The starting design is a 70-residue minibinder that lies with one strand and one helix against CRISPR-associated endoribonuclease Cas6 2 from Methanocaldococcus jannaschii. All structures and binding outcomes here are computational predictions, and none comes from an assay.

Target sequence: MRLKLSLTPKQDFSFDKINKHTIQGFIYSLLKDTEFGEMHNQPRFKFWCFSDIFPPNDFVKGEDKYLLISSPREEFINVLYERLDNLEEVNLNNFKFEVSELKKFDLKVKNKFITGSPIVLYKDKDRGEYIKFYDDDFDLMFFVQRLQDNAVKKYKAFYNEEPVLNGFIFDRISPRVRNGRVDVYVRIAKKGREFLVVGTTWKLLEKIKIRKEERKFYKFIMDCGLGEKNSLGFGFINPIK

Starting design: LPPGWSRFVFAIASAKLVAKFDRLLKQSLRRHNAEFTLTLERLPNESKSSLDSGNPPYYYSFTLIVRKKQ

In silico complex, binder last:
């Protein structure tokens, strides 16, 4: 299930003033006194994701921005919807916004996707090393296998069953290239510390044929997100025609 | 496709990266002990939508026909 949150800035400011940790902190603040209130402190999958803020440019007073939030947990989306529906104003990093639109919706399974936020995968999780296309030792088959293993692990944790998946998770893929680069660097500011997360954005992730028995798996990844750090706003995917 | 073989397509809209990914894809497939055929095609980019502003006129499609050795 998905939620669209549209926000109207009350002042002009730079796009970089609102980072992904700002958005995560806001969402958890709405959940504080709910069954989801302690979730951010637990060392397990959170089963929710959010997109980048669109359009990806500076905030201009009176010009709407939006982001999408997803979860395979319908109650998570329902609780967020109810808490946001009671708000006329939102404060993000001391910047004020009006809530101009709030929409709850569910999408049918499709076989083509684009990223709405960068996908993050570890090369070596213990060393905090990301898979980077820039590296001379970049291994595409390893990237695809890590993408699949992460998705299967989340599915198994959520449903307590093995997913049905035949062949590659995606069998036709195309990354977004900007300024001759595939990798995207995202700055996270957390409690006076800053660090970089490295990910990739995709103009096509396709499974040419999704069999009936595979639909539950693809619905799950569409709602949960791909790769690492979904609840920090990474790995959001949108179905496309 | 013959039994046990799979098709995988990696496409990239950058002429500068083609030689790099041709090398890296072959290296990846060999590292994973795969039998493979790799075909490279330059295809016209028919997407003129605003989804990816500044799209080049061509993209490069690597088609992999692969089977893992046992």
């Amino acid at each position: 299930m998905r939620l669209k949150l549209s926000l109207t800035p009350k002042q002009d400011f730079s796009f970089d003033k609102i980072n992904k940790h700002t958005i995560q902190g806001f969402i958890y603040s709405l959940l504080k006194d709910t069954e989801f209130g302690e979730m951010h402190n637990q060392p397990r999958f959170k089963f929710w994701c959010f997109s980048d803020i669109f359009p990806p440019n500076d905030f201009v007073k009176g010009e709407d921005k939006y982001l999408l939030i997803s979860s395979p947990r319908e109650e998570f989306i329902n609780v967020l919807y109810e808490r946001l529906d009671n708000l006329e104003e939102v404060n993000l990093n001391n910047f004020k916004f009006e809530v101009s639109e709030l929409k709850k919706f569910d999408l049918k399974v499709k076989n083509k996707f684009i990223t709405g936020s960068p996908i993050v995968l570890y090369k070596d999780k213990d060393r905090g090393e990301y898979i980077k296309f820039y590296d001379d030792d970049f291994d595409l088959m390893f990237f695809v296998q890590r993408l699949q293993d992460n998705a299967v692990k989340k599915y198994k944790a959520f449903y307590n069953e093995e997913p049905v998946l035949n062949g590659f998770i995606f069998d036709r893929i195309s990354p977004r290239v900007r300024n001759g680069r595939v990798d995207v660097y995202v700055r996270i500011a957390k409690k006076g510390r800053e660090f970089l997360v490295v990910g990739t954005t995709w103009k096509l992730l396709e499974k040419i044929k999704i069999r009936k028995e595979e639909r539950k798996f693809y619905k799950f990844i569409m709602d949960c997100g791909l790769g690492e750090k979904n609840s920090l706003g990474f790995g959001f995917i949108n179905p496309i025609k | 496709l013959p039994p046990g073989w799979s098709r995988f397509v990696f496409a990239i809209a950058s002429a500068k990266l083609v030689a790099k990914f041709d090398r890296l894809l072959k290296q990846s497939l060999r590292r994973h002990n795969a039998e493979f055929t790799l075909t490279l095609e330059r295809l016209p980019n028919e997407s003129k939508s605003s989804l990816d502003s500044g799209n080049p006129p061509y993209y490069y499609s690597f088609t992999l026909i692969v089977r893992k050795k046992q």

Every target residue discussed is numbered above 100, and lower numbers belong to the binder. The binder's first strand pairs with a target strand, V9 and A11 making backbone hydrogen bonds to D171 and I173. F8 and F10 rest on a hydrophobic surface that includes target L140, F168, I173 and W202.

Along the binder's helix, K20 hydrogen-bonds to the backbone of target F133 and Y134, while F21, L24, L25 and L29 cover nonpolar side chains. S28, R31 and H32 gather around target D139. In a binder loop, D52 forms salt bridges with target R176 and K203.

## Round 1: K20R

K20R leaves predicted binding about the same. The arginine keeps the lysine's hydrogen bonds from the helix to the backbone of target F133 and Y134. It adds one to D135, leans on Y134 and forms a salt bridge with D136. Binder R31 loses its salt bridge with target D139, however, which may offset these additions. The starting design remains the incumbent.

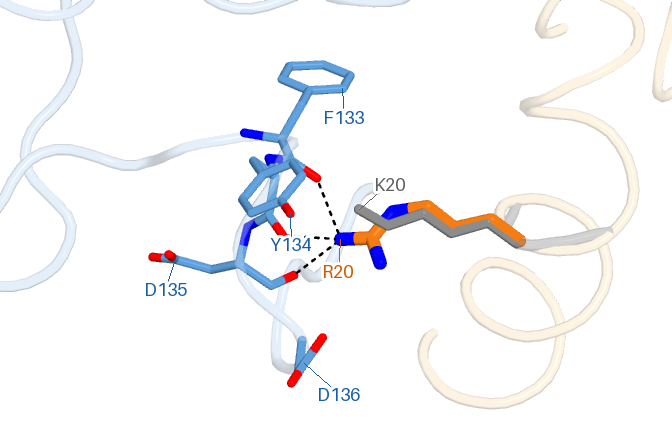
K20R beside target F133, Y134, D135 and D136, with the old side chain in gray, the new one in orange and target residues in blue. These views use one predicted model apiece and draw its polar contacts as dashes; the description keeps to bonds found in a majority of the models.

## Round 2: F8W/Q27K/S28I

With F8W/Q27K/S28I, predicted binding is far weaker, and the edits are dropped. The binder can no longer be placed reliably. Tryptophan may be too large for the spot F8 occupies against target V144, F168 and I173, and isoleucine lacks the hydroxyl that S28 offers to target D139. Q27 only grazes the target in the incumbent, but the three effects cannot be separated.

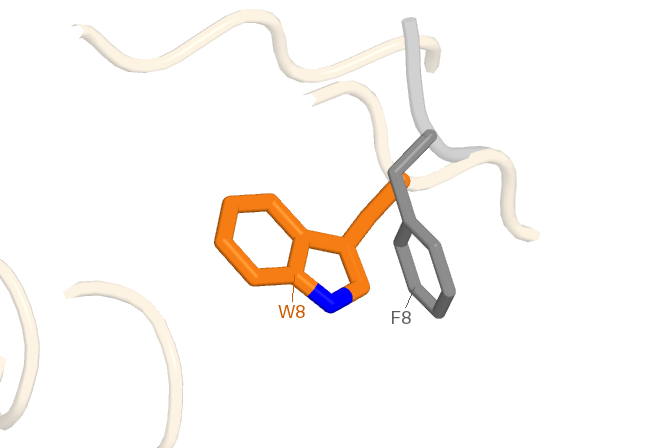
F8W, with the old binder laid onto the new pose and no target residue near enough to draw.

## Round 3: A11Y/A13I/S28E

A11Y/A13I/S28E is strongly disfavored by the calculation. The binder adopts a different pose, in which Y11 meets target F133, L140 and P175, and I13 meets V144 and F168. These are the surfaces that F10 and F8 cover in the incumbent, suggesting that the new hydrophobic pair shifts the strand's register. On the helix, E28 keeps none of the serine's contacts, perhaps because target D139 repels it. The incumbent stays.

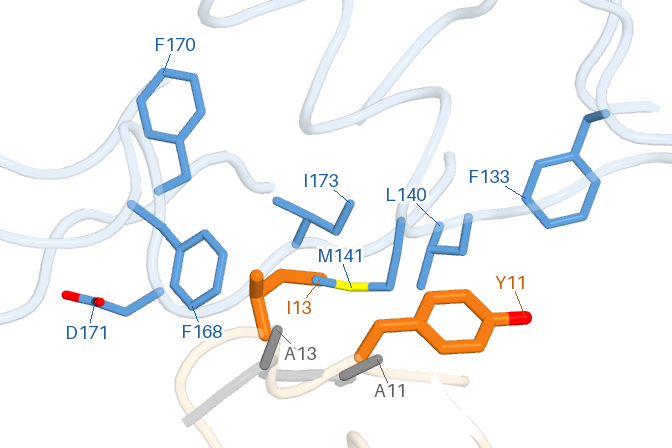
A11Y and A13I with target F133, L140, M141, F168, F170, D171 and I173, the old binder overlaid on the new pose.

## Round 4: K20I

K20I alone brings a large predicted loss and is set aside. No dependable pose emerges. Isoleucine is short, branched and nonpolar, so its side chain cannot donate hydrogen bonds to the backbone of target F133 and Y134. Since arginine is tolerated, this position appears to need a long, positively charged donor.

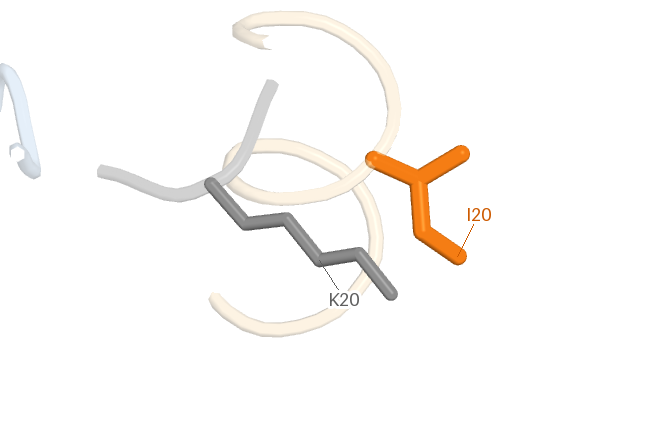
K20I, with the old binder superposed on the new pose and no target residue within drawing range.

## Round 5: K20M/R31Q

The K20M/R31Q variant is predicted to bind far worse, so the incumbent holds. The variant's placement on the target is uncertain. Methionine has much of lysine's length without its charged tip, and glutamine cannot reproduce the salt bridge from R31 to target D139. The result fits a need for a donor at position 20, though this round does not isolate either edit.

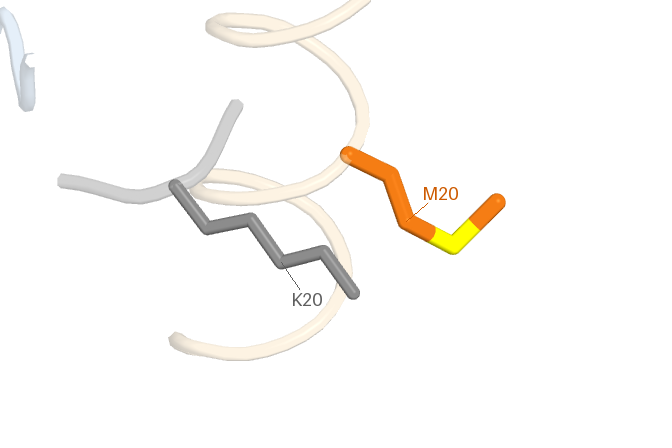
K20M in an overlay of the old binder on the new pose, with no target residue close enough to show.

## Round 6: A11E

A11E makes predicted binding stronger, and this variant becomes the incumbent. The strand keeps its backbone pairing with target I173, while the glutamate forms a salt bridge with R172 and rests against S174. Alanine offers that arginine no countercharge, so the new ion pair is the likely source of the gain. Elsewhere, F8 picks up target F170, while L29 and H32 lose their packing against M141 and F142, respectively.

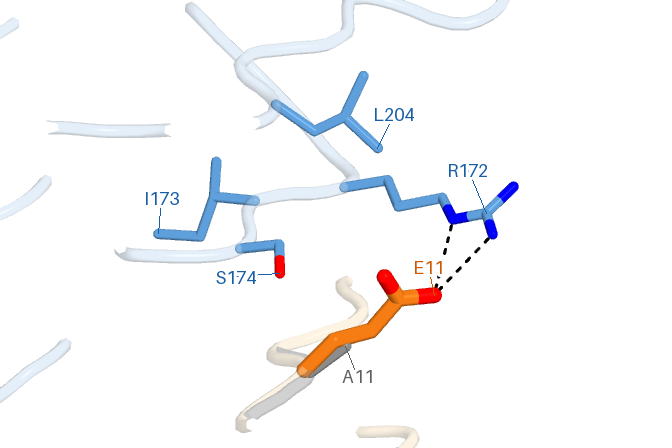
A11E next to target R172, I173, S174 and L204.

## Round 7: F8I/E11M/S28Y

F8I/E11M/S28Y is expected to hurt badly and is not kept. The calculation settles on no trustworthy pose, leaving only the old contacts as a guide. Isoleucine removes the aromatic ring lying against target F168 and F170, methionine gives up the salt bridge with R172, and tyrosine puts a bulky ring where serine bonds to D139 and the M141 backbone. Any of these could contribute.

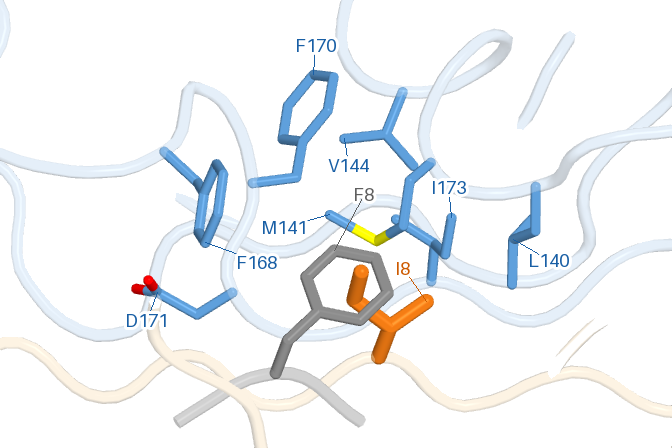
F8I among target L140, M141, V144, F168, F170, D171 and I173.

## Round 8: S49D/S53D

S49D/S53D yields a slight predicted gain, and both edits join E11 in the incumbent. Neither loop serine has a lasting contact with the target. D49 now forms a salt bridge with target R176. D53 pairs backbone to backbone with V177, lies against R178 and N179, and hydrogen-bonds to the backbone of N179 and G180. Binder L51 and D52 also gain contacts here. Negative charge plausibly suits this arginine-bearing target loop, although neither aspartate is tested alone.

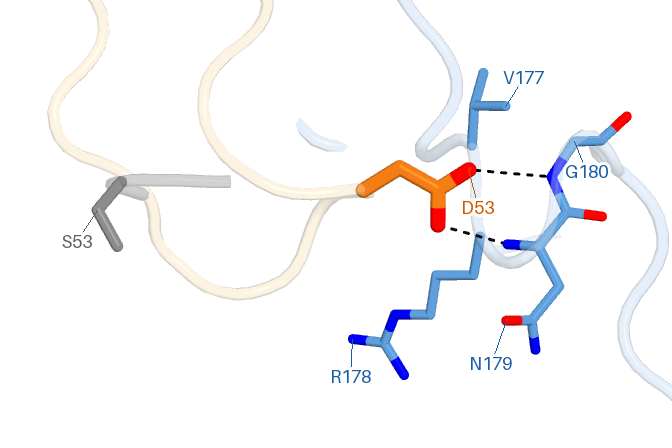
S53D with target V177, R178, N179 and G180, the old binder laid over the new pose.

## Round 9: S6K/Y59R

Predicted binding is essentially unchanged by S6K/Y59R, and neither edit is carried forward. On the first strand, lysine touches target F168 just as serine does. On the third, arginine replaces a tyrosine that only brushes target R172, bringing like charges together. That repulsion may be small, or it may be balanced by the return of L29 and H32 to target M141 and F142.

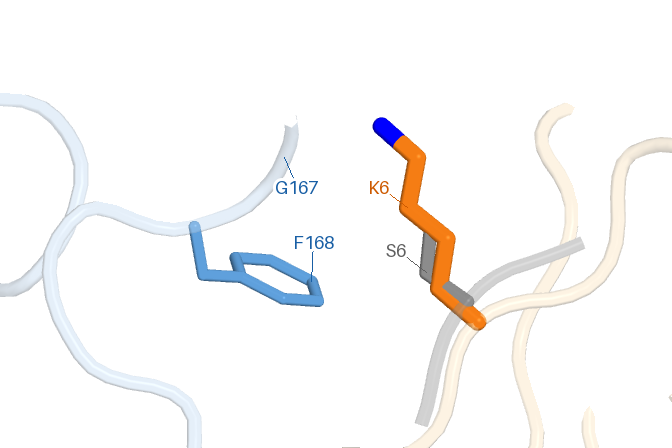
S6K near target G167 and F168.

## Round 10: E11D/K20R/L25I

The calculation slightly favors E11D/K20R/L25I, and all three edits enter the incumbent. The shorter aspartate retains the salt bridge with target R172 and the pairing with I173, and a backbone hydrogen bond to S174 returns. R20 again extends the lysine's contacts to D135 and D136, this time without R31 losing its salt bridge. I25 sits on target L140 as leucine does. K20R alone is neutral in round 1, so the small gain can be assigned only to the combination.

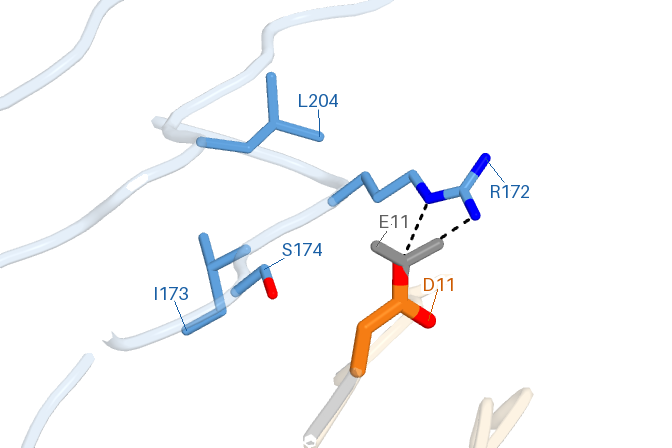
E11D alongside target R172, I173, S174 and L204.

## Round 11: V9D/S28Y/H32Y

A large predicted loss follows from V9D/S28Y/H32Y, leaving the incumbent in place. D9 preserves the strand pairing and still lies against target R172, though aspartate generally suits a strand less well than valine. Y28 covers target D139, M141 and F142 but loses the serine's hydrogen bonds, and Y32 gives up the histidine's hold on the same residues. Losing the polar contacts around D139 is a plausible cause, but a cost from V9D cannot be excluded.

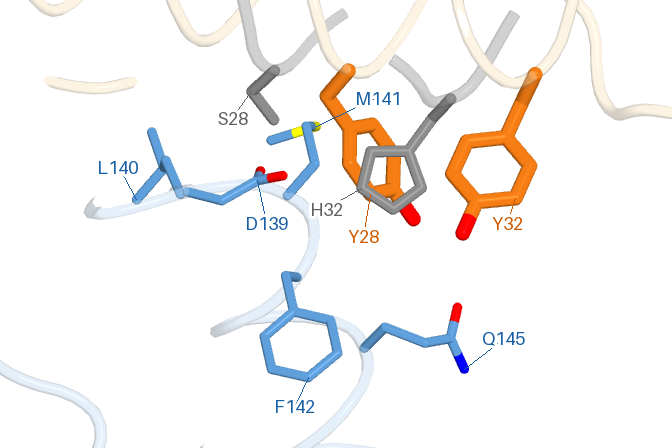
S28Y and H32Y with target D139, L140, M141, F142 and Q145.

## Round 12: R31N

R31N makes no appreciable difference to predicted binding, and the incumbent keeps its arginine. The shorter, neutral asparagine loses the salt bridge and scarcely reaches target D139. That ion pair therefore seems dispensable here, perhaps because S28 and H32 still hydrogen-bond to the aspartate. This also points toward K20M as the costlier edit in round 5, although the background and the replacement at position 31 differ.

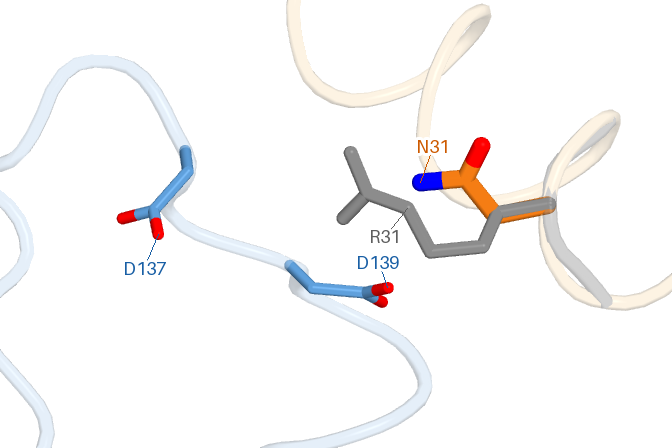
R31N near target D137 and D139.

## Round 13: F8G/V9G/R31K

Predicted binding is much weaker for F8G/V9G/R31K, which is discarded. The pose changes, and none of the edited positions stays in contact with the target. The glycines remove the F8 ring from the hydrophobic surface and the V9 side chain from target R172, and their flexibility probably undermines the strand pairing. Given the tolerance for R31N, the conservative R31K is the less likely cause.

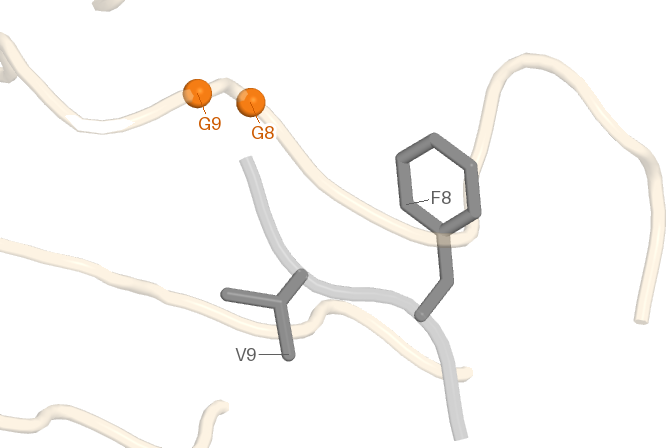
F8G and V9G, with the old binder aligned to the new pose and no target residue near enough to appear.

## Round 14: A13S/Q27A

A13S/Q27A is predicted to bind about as well as the incumbent and is not adopted. In the loop after the first strand, serine turns a glancing contact with target K203 into a hydrogen bond. On the helix, alanine removes the glutamine's marginal contact with D136 and D137. Both changes may be minor, or they may cancel.

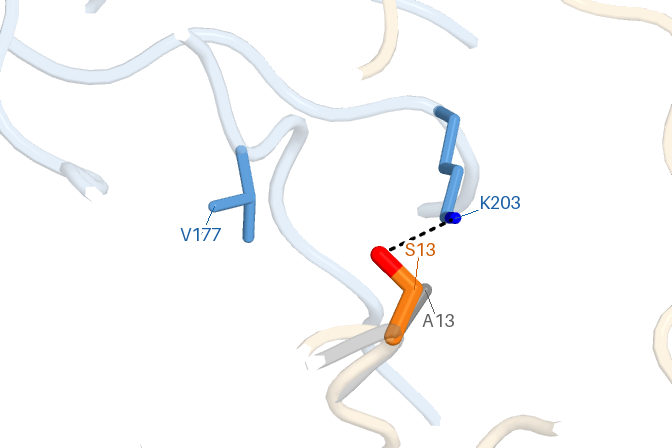
A13S with target V177 and K203.

## The resulting design

The best design overall is the incumbent from round 10. It differs from the start by A11D/K20R/L25I/S49D/S53D and is predicted to bind far better, with a confidently modelled interface.

Final design: LPPGWSRFVFDIASAKLVARFDRLIKQSLRRHNAEFTLTLERLPNESKDSLDDGNPPYYYSFTLIVRKKQ

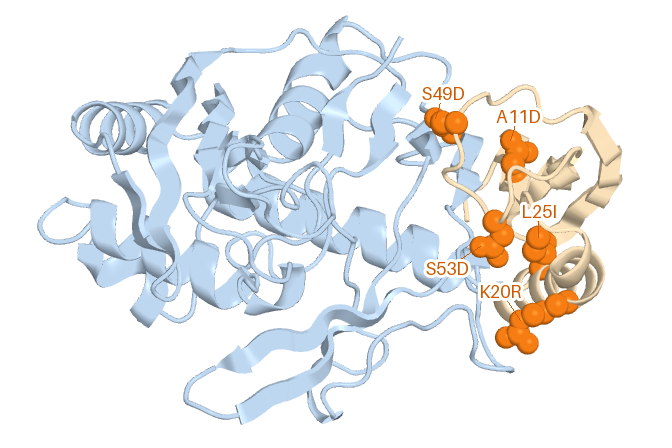
The whole final complex, with the target in pale blue, the binder in pale orange and the side chains that differ from the start as orange spheres.

## What the target wants

The predictions favor a binder strand that pairs with target D171 and I173 and lays F8 and F10 on the adjacent hydrophobic surface. An acidic residue at position 11, facing target R172, has the clearest support, since A11E is favored on its own and aspartate keeps the same salt bridge. Aspartates at loop positions 49 and 53 together add a slight predicted gain near target R176 to G180, although only D53 of the two holds a steady contact in the final model.

On the helix, the calculation favors lysine or arginine at position 20, reaching the backbone of target F133 and Y134. Leucine or isoleucine serves at 25, and the favored designs all keep serine at 28 and histidine at 32 for hydrogen bonds to target D139. Position 31 can do without its charge. F10, F21 and L24 supply nonpolar contacts but are never varied, so their preferences remain untested.

The clearest thing to avoid is a nonpolar side chain at position 20. Every variant that replaces F8, V9, S28 or H32 also shows a large predicted loss, but always alongside other edits, so those warnings are less specific. Large hydrophobic residues at 11 and 13 call for caution too, because they may pull the strand out of its favored register.